# Varying a minibinder against an HTH tetR-type domain-containing protein

The target is an HTH tetR-type domain-containing protein.

Target sequence: MPKLVNYEERRRELALAAWRVIRRDGVEGASVREVAREAGLSTGSLRHYFRSQPELLTFAMRHVMERVERRAAGVPRPAEPLEAAKVVLAELLPLDEERRAENEVWVAFVARAMVDAPLAALRDEAYDRLRGACARWITELRPAGADEERVLETERLFGLIDGLAVHAAMRPGLATPDLLSAVLENHLEQLVQAKPTGTAGEP

Starting binder: NELIEELKELAKEIKEIKPDNLYQAHYVRRQIYYALREAMREGIDTEEAKEKIREEIKKYREEHPDASKQVKSALESIEAYLEAV

Here is the predicted structure of the unmutated complex.
């Protein structure tokens, strides 16, 4: 098992190298050759771990997804659900340089996934996880809401977070960290204050 | 050390938050969150800094009872976070 442990450690190191190249040069610059150079390896050595750029990108992106999920799971959670949602969901927004870098990689990845089936499968998995997280928070924030309302509010929260991330990547001078926070929190506050409109409120 | 000094400076910045400037309030809150998270990760004792932040929030409320809802909410969020840390 020592060889397998070293293999997985090496793969993580290569994912970090790929991430650095993507941050610096974009996804287009993250060829197998450039990532190998960044990692101090020959191209042949890198190909021992990843046979193609899509395979390398998939592994790098999955690493980013794990980082985001681990970070969100580890944040202090205030006892009040609204305050907890603000803290946890903020981990999905590019509110500092590291999160901006993650977001830029994500947006570039999504664009590439439109024509690359292995990447599209991972994109769909990531979106399913984000939607699922939104659905769980909607349930926590609106425990009396009807099922139809929960579906709509889940899609609204999911779309808001995804849209804010895209705006931050495309127009960083306008979609600033403070604006992103204000939009998310204003939405969450309105969500909690809104009265149930579904079957739970019907006579 | 450096994180504690940052937290103490951020506590002082609370008093500088203009009562109708939600962006300034969000900025200060975000910096407090990041410094506290890093201090926790490094095992640094933040209780003195947290108490200083609580004191500045209390003073701010006394000096600015008509602060905007958004500024008040940001301060409440900081207090909730301090209890979780």
């Amino acid at each position: 098992m020592p060889k397998l442990v070293n293999y997985e450690e090496r793969r993580r190191e290569l994912a970090l190298a790929a991430w650095r190249v993507i941050r610096r040069d974009g996804v287009e610059g993250a060829s197998v050759r450039e990532v190998a150079r960044e990692a101090g390896l020959s191209t042949g050595s890198l190909r021992h771990y990843f046979r193609s750029q899509p395979e390398l990108l998939t592994f790098a992106m999955r690493h980013v997804m794990e980082r985001v999920e681990r970070r969100a799971a580890g944040v202090p959670r205030p006892a009040e659900p609204l305050e907890a949602a603000k803290v946890v969901l903020a981990e999905l927004l590019p509110l500092d340089e590291e999160r901006r870098a993650e977001n830029e990689v994500w947006v570039a990845f999504v664009a590439r996934a439109m024509v690359d089936a292995p990447l599209a499968a991972l994109r769909d998995e990531a979106y399913d996880r984000l939607r699922g997280a939104c659905a769980r928070w909607i349930t926590e924030l609106r425990p009396a809401g009807a099922d139809e309302e929960r579906v709509l509010e889940t899609e609204r929260l999911f779309g808001l977070i995804d849209g804010l991330a895209v705006h931050a990547a495309m127009r960083p001078g306008l979609a600033t960290p403070d604006l992103l926070s204000a939009v998310l929190e204003n939405h969450l506050e309105q969500l909690v204050q809104a009265k149930p409109t579904g079957t739970a409120g019907e006579p | 050390n450096e994180l504690i000094e940052e937290l103490k400076e951020l506590a002082k910045e609370i008093k500088e938050i203009k009562p109708d400037n939600l962006y300034q309030a969000h900025y200060v809150r975000r910096q407090i969150y990041y410094a506290l998270r890093e201090a926790m990760r490094e095992g640094i004792d933040t209780e003195e800094a947290k108490e200083k932040i609580r004191e500045e929030i209390k003073k701010y409320r006394e000096e600015h009872p008509d602060a905007s809802k958004q500024v008040k909410s940001a301060l409440e969020s900081i207090e909730a976070y301090l209890e979780a840390v």

All structures and outcomes here are computed rather than measured, with each effect judged by a score for the predicted interface.

## 1. Tyr23→Leu

In the starting binder, Tyr23 on helix 2 rests against the target's Asp178 and Leu179. Leucine is superior by the score, and this candidate becomes the current lead.

Leu23 keeps only the Asp178 contact, while the binder's His26, Tyr27 and Tyr34 gain packing against target Glu185, Asp178 and Leu95, respectively. The smaller side chain may let the helix settle more closely.

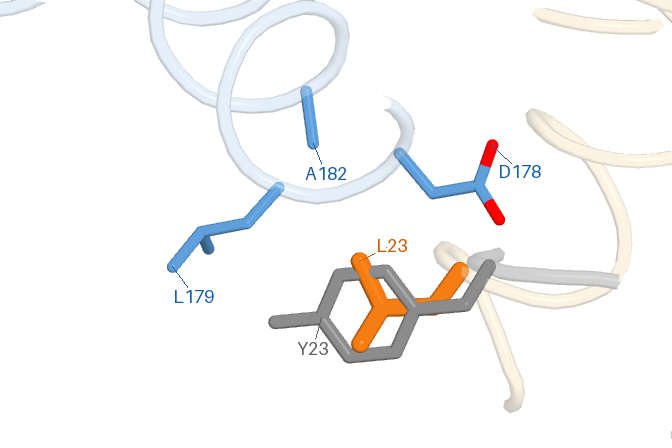
Tyr23→Leu, with the old side chain in gray, the new one in orange, and target Asp178, Leu179 and Ala182 in blue. Each close-up shows one of several predicted models, with close polar atoms joined by dashes; the text goes by what most predictions agree on, which may be fewer bonds.

## 2. Arg37→Glu and Val85→Met

Binder Arg37, on helix 2, forms a salt bridge with target Glu91 but lies near the target's positive Arg71 and Arg99. Val85, at the binder's end, touches target Pro76. The pair proves superior by the score, and both substitutions carry forward.

Glu37 only grazes target Arg99, and Met85 stays on Pro76. Reduced repulsion or better methionine packing could each explain the gain.

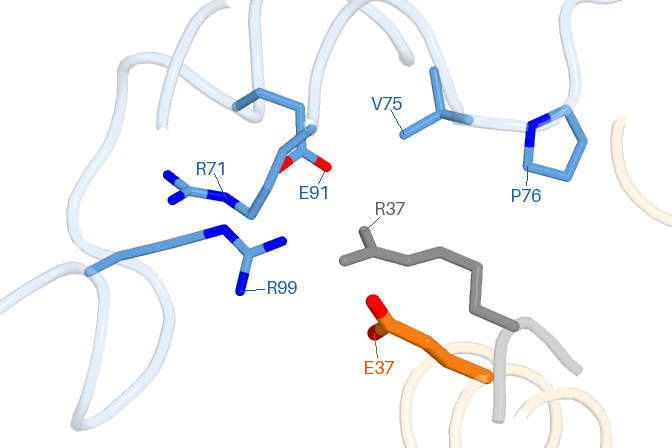
Arg37→Glu beside target Arg71, Glu91 and Arg99.

## 3. Leu22→Lys, His26→Ser, Tyr34→Arg and Ser73→Arg

On binder helix 2, Leu22 brushes target Ala182, His26 hydrogen-bonds to target Ser181, and Tyr34 bonds to the backbone of target Leu95. On helix 4, Ser73 hydrogen-bonds to target Lys86 and Glu189.

By the score, this candidate is far inferior to the current lead. It cannot be placed reliably on the target, perhaps because hydrogen bonds on both helices are disturbed at once.

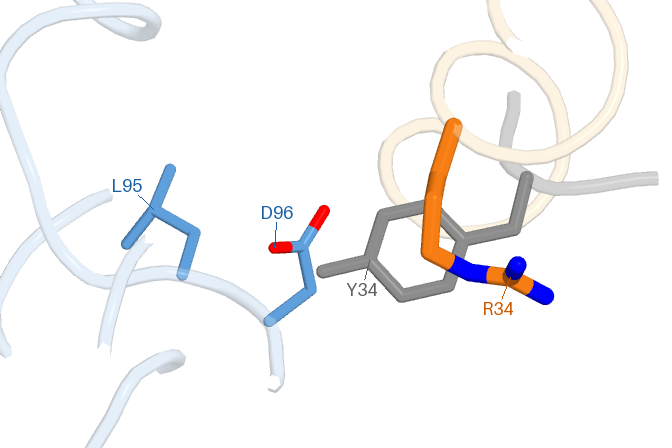
Tyr34→Arg with target Leu95 and Asp96.

## 4. Leu23→Asn and His26→Gln

Both binder residues lean on target Asp178, and His26 also sits against target Ser181 and Ala182. The result is far inferior by the score, with no dependable bound structure.

Asparagine gives up a hydrophobic surface and glutamine a flat ring. Lost packing is a plausible cause, though neither substitution is tested alone.

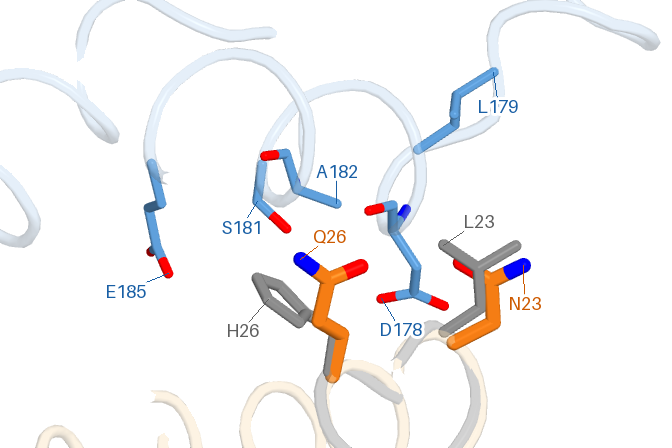
His26→Gln and Leu23→Asn overlaid on the earlier pose, near target Asp178, Ser181 and Ala182.

## 5. Arg29→Lys

Arg29, on binder helix 2, makes a salt bridge with target Glu185. Lysine leaves the score essentially level, so the current lead stays.

Lys29 forms the same bridge, suggesting that either positive side chain serves here.

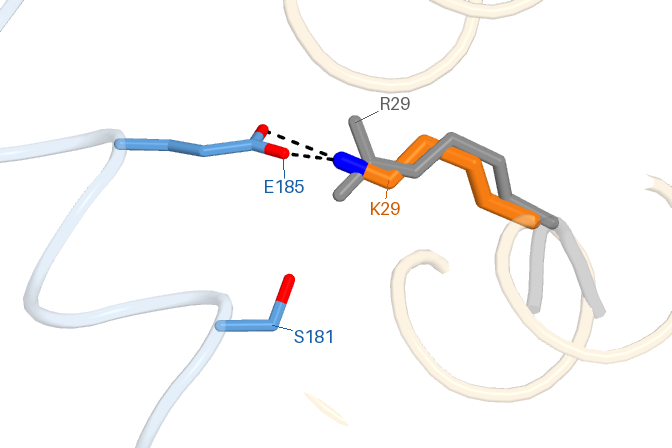
Arg29→Lys near target Ser181 and Glu185.

## 6. Arg29→Asn, Arg30→Tyr, Lys69→Leu and Ser77→His

The binder's Arg29 and Arg30 pair with target Glu185 and Asp178, respectively. On helix 4, Lys69 hydrogen-bonds to target Gln193, and Ser77 to target Glu83 and Lys86.

The score rates this combination far inferior, and its placement is uncertain. Removing positive charges from a largely acidic interface probably contributes, but the individual effects cannot be separated.

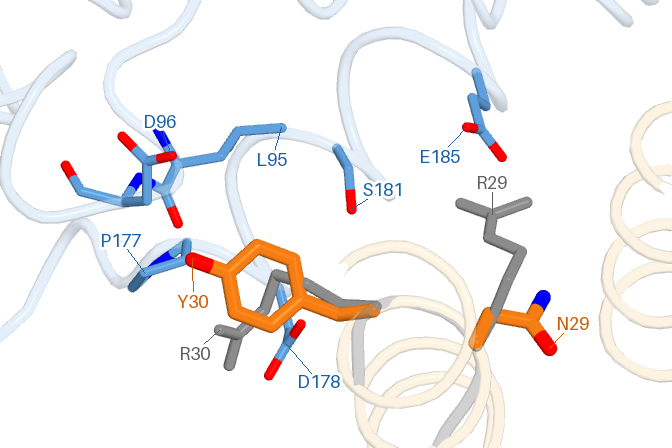
Arg30→Tyr and Arg29→Asn superimposed on the earlier pose, with target Pro177, Asp178 and Glu185.

## 7. Ser77→Asp

Here binder Ser77, the hydrogen-bond partner of target Glu83 and Lys86, changes alone. Aspartate is far inferior by the score and yields no trustworthy complex.

A serine hydroxyl can both donate and accept hydrogen bonds, which suits a spot between opposite charges. Aspartate can only accept, and its charge probably repels Glu83.

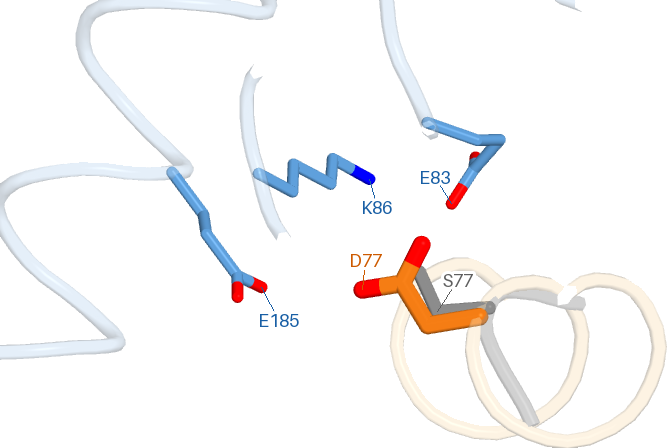
Ser77→Asp laid over the earlier pose, among target Glu83, Lys86 and Glu185.

## 8. Tyr27→Lys and Tyr81→Leu

Binder Tyr27 now makes only glancing contact with target Asp178, whereas Tyr81, on helix 4, lies against target Pro76 and Val87. This candidate comes out far inferior by the score.

There is no reliable structure to inspect. Leucine may cover that hydrophobic patch less well than an aromatic ring, although Lys27 could share the blame.

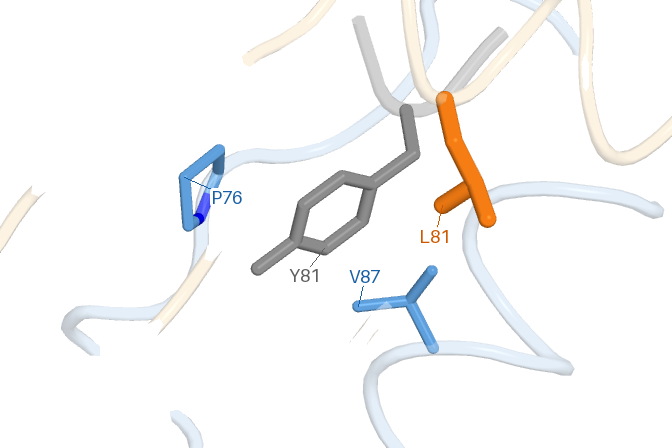
Tyr81→Leu beside target Pro76 and Val87.

## 9. Leu22→Ala, Tyr27→Phe, Tyr81→Asp and Ala84→Leu

The binder's Leu22 and Tyr27 scarcely reach the target. Its Tyr81 covers target Pro76 and Val87, and its Ala84 nestles against target Pro76, Arg77 and Pro78. Together the substitutions are far inferior by the score.

The prediction settles on no clear arrangement. Aspartate would put a charge on a nonpolar patch, and leucine may crowd the space that alanine fits.

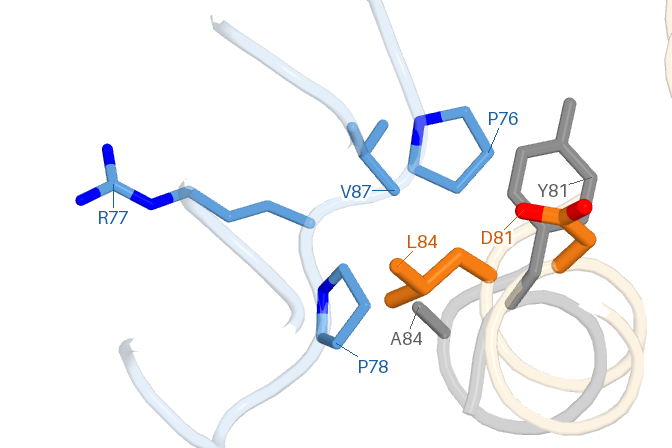
Ala84→Leu and Tyr81→Asp mapped onto the earlier pose, with target Pro76, Arg77, Pro78 and Val87.

## 10. Tyr27→Arg, Arg29→Lys, Glu37→Arg and Glu76→Lys

In the current lead, Tyr27 skims target Asp178, Arg29 pairs with target Glu185, and Glu37 grazes target Arg99. Glu76, on helix 4, has no consistent partner. The candidate is superior by the score, and all four substitutions carry forward.

New salt bridges join binder Arg27 to target Asp178, binder Lys76 to target Glu80, and binder Arg37 to target Glu91, despite the target's nearby Arg99. Lys29 keeps the Glu185 bridge. Better charge matching is the likely reason, with no single substitution taking credit. Since improved candidates have both removed and restored Arg37, its own value is unclear.

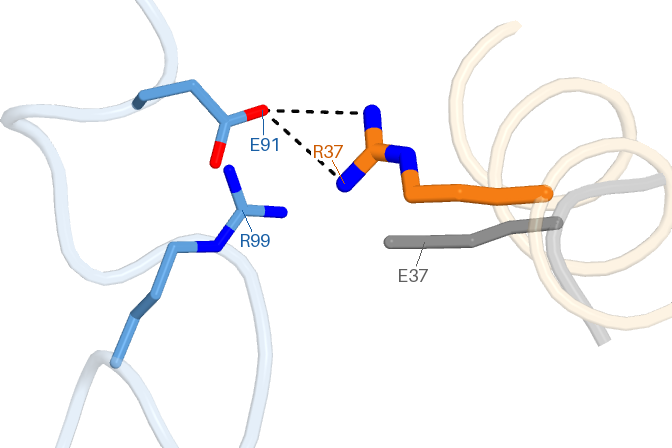
Glu37→Arg with target Glu91 and Arg99.

## 11. Lys29→Gln

Binder Lys29, the salt-bridge partner of target Glu185, becomes a neutral amide. By the score, glutamine is far inferior.

Gln29 still reaches Glu185, but through a hydrogen bond. Binder His26 also loses target Ser181, and binder Lys76 its bridge to target Glu80. With arginine and lysine about equal, positive charge appears to be what this position needs.

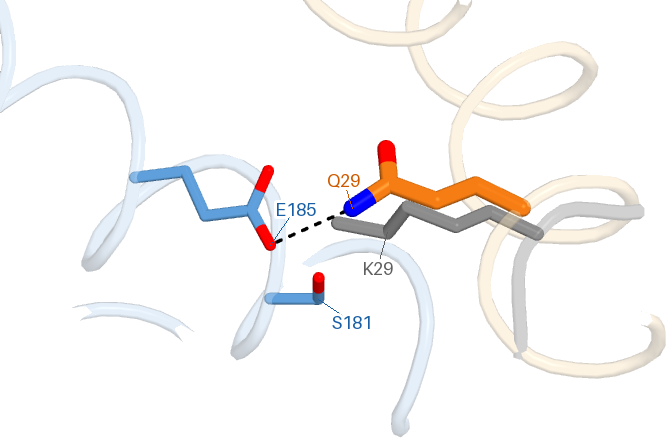
Lys29→Gln near target Ser181 and Glu185.

## 12. Tyr33→Met, Arg37→Phe, Lys76→Glu and Ser77→Glu

Binder Tyr33 has no lasting target contact. The binder's Arg37 and Lys76 pair with target Glu91 and Glu80, and its Ser77 bonds to target Glu83 and Lys86. The score places this candidate far inferior to the current lead.

The binder shifts, and both bridges disappear. Phe37 packs along target Arg71 and Gly74 to Pro76, while Met33 and Glu76 find no stable partner. Glu77 pairs with target Lys86 but sits near the target's Glu83, Glu185 and Glu189. Repulsion and lost bridges probably outweigh the new contacts.

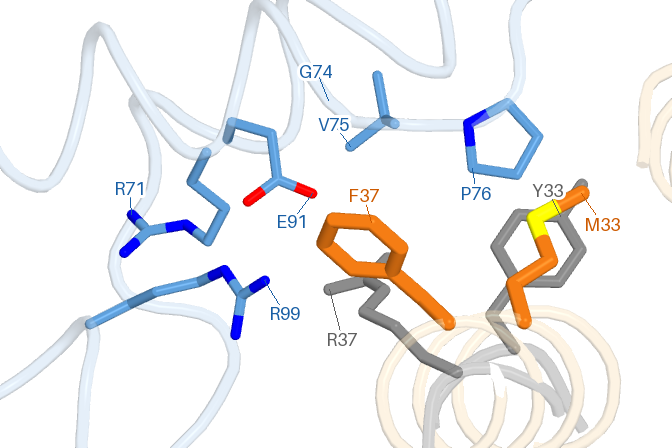
Arg37→Phe and Tyr33→Met with target Arg71, Gly74, Val75, Pro76 and Glu91.

## 13. His26→Asn, Lys29→Asn, Arg30→Lys and Tyr81→Pro

Binder His26 and Lys29 engage the target around Ser181 and Glu185. Binder Arg30 touches target Pro177, pairs with Asp178 and bonds to the Leu95 backbone, while binder Tyr81 covers target Pro76 and Val87.

This set is far inferior by the score, with no credible docking. Losing the charge at position 29 is a likely contributor, and proline may also distort helix 4.

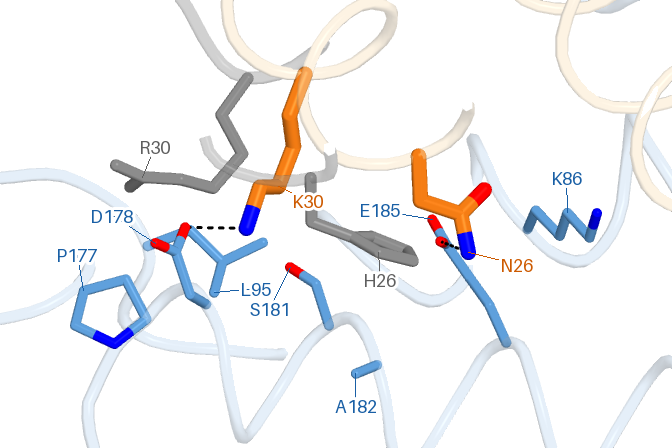
His26→Asn and Arg30→Lys near target Leu95, Asp178, Ser181 and Glu185.

## 14. Ser73→Phe and Tyr81→Phe

Binder Ser73 hydrogen-bonds to target Lys86 and Glu189, and binder Tyr81 rests on target Pro76 and Val87. With phenylalanine at both sites, the design is inferior by the score.

Phe73 lies against Glu189 without those hydrogen bonds, and Phe81 only brushes Val87. Either loss could explain the decline, which comes despite new contacts from binder Tyr33 and Tyr34.

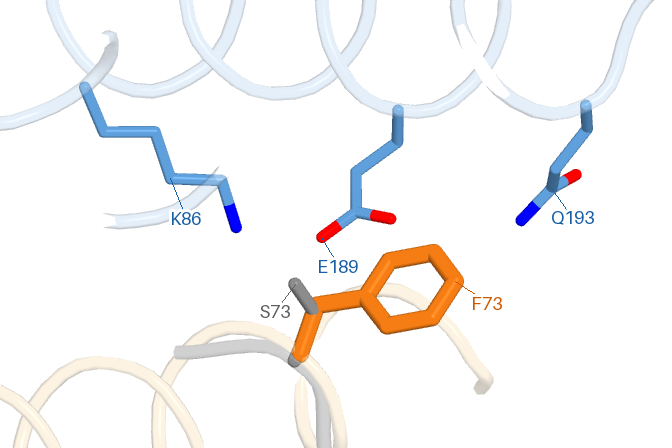
Ser73→Phe beside target Lys86, Glu189 and Gln193.

## 15. Ser73→Arg

This time binder Ser73, with its bonds to target Lys86 and Glu189, is the only residue replaced. Arginine turns out far inferior by the score.

Arg73 gains a salt bridge to Glu189 but drops the Lys86 bond. Binder Lys76 also loses target Glu80, and binder Tyr81 loses target Pro76. The long side chain may unseat helix 4, costing more than the new bridge returns.

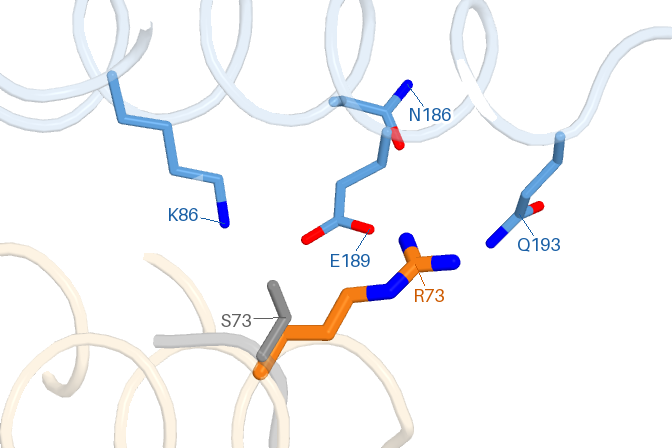
Ser73→Arg with target Lys86, Asn186, Glu189 and Gln193.

## What the predictions favor

Candidate 10 is the best overall and far superior to the start by the score. Its interface is confidently predicted, and it differs from the start by Tyr23→Leu, Tyr27→Arg, Arg29→Lys, Glu76→Lys and Val85→Met.

Final binder: NELIEELKELAKEIKEIKPDNLLQAHRVKRQIYYALREAMREGIDTEEAKEKIREEIKKYREEHPDASKQVKSALKSIEAYLEAM

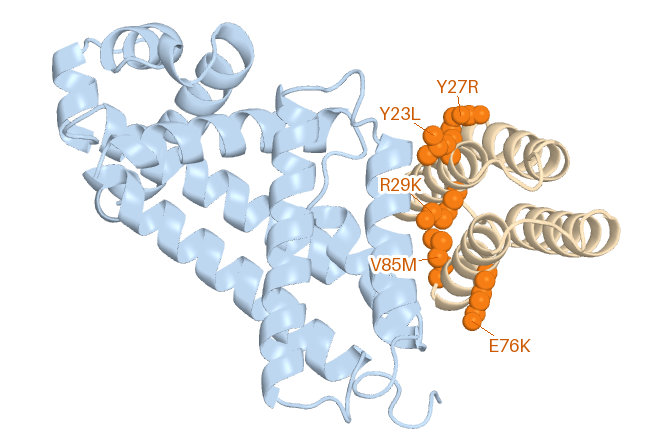
The final complex, with the target in pale blue, the binder in pale orange, and side chains that differ from the start as orange spheres.

The predictions favor a binder that meets this target's acidic residues with positive charge. The clearest case is lysine or arginine at binder position 29, facing target Glu185. The binder's Arg27 and Arg30 pair with target Asp178, its Arg37 with Glu91 and its Lys76 with Glu80, though these are only varied in combination.

Small hydroxyl side chains are favored at binder positions 73 and 77, where serines link target Lys86 to neighboring glutamates. For packing, leucine is preferred to tyrosine at binder position 23, and His26 sits on target Ser181 and Ala182. The binder's Ala80, Tyr81, Ala84 and Met85 cover the patch around target Pro76, Pro78 and Val87.

In the binder, the predictions argue against a neutral residue at 29, an acid at 77 and bulk at 73, and, less directly, against replacing His26 or Tyr81.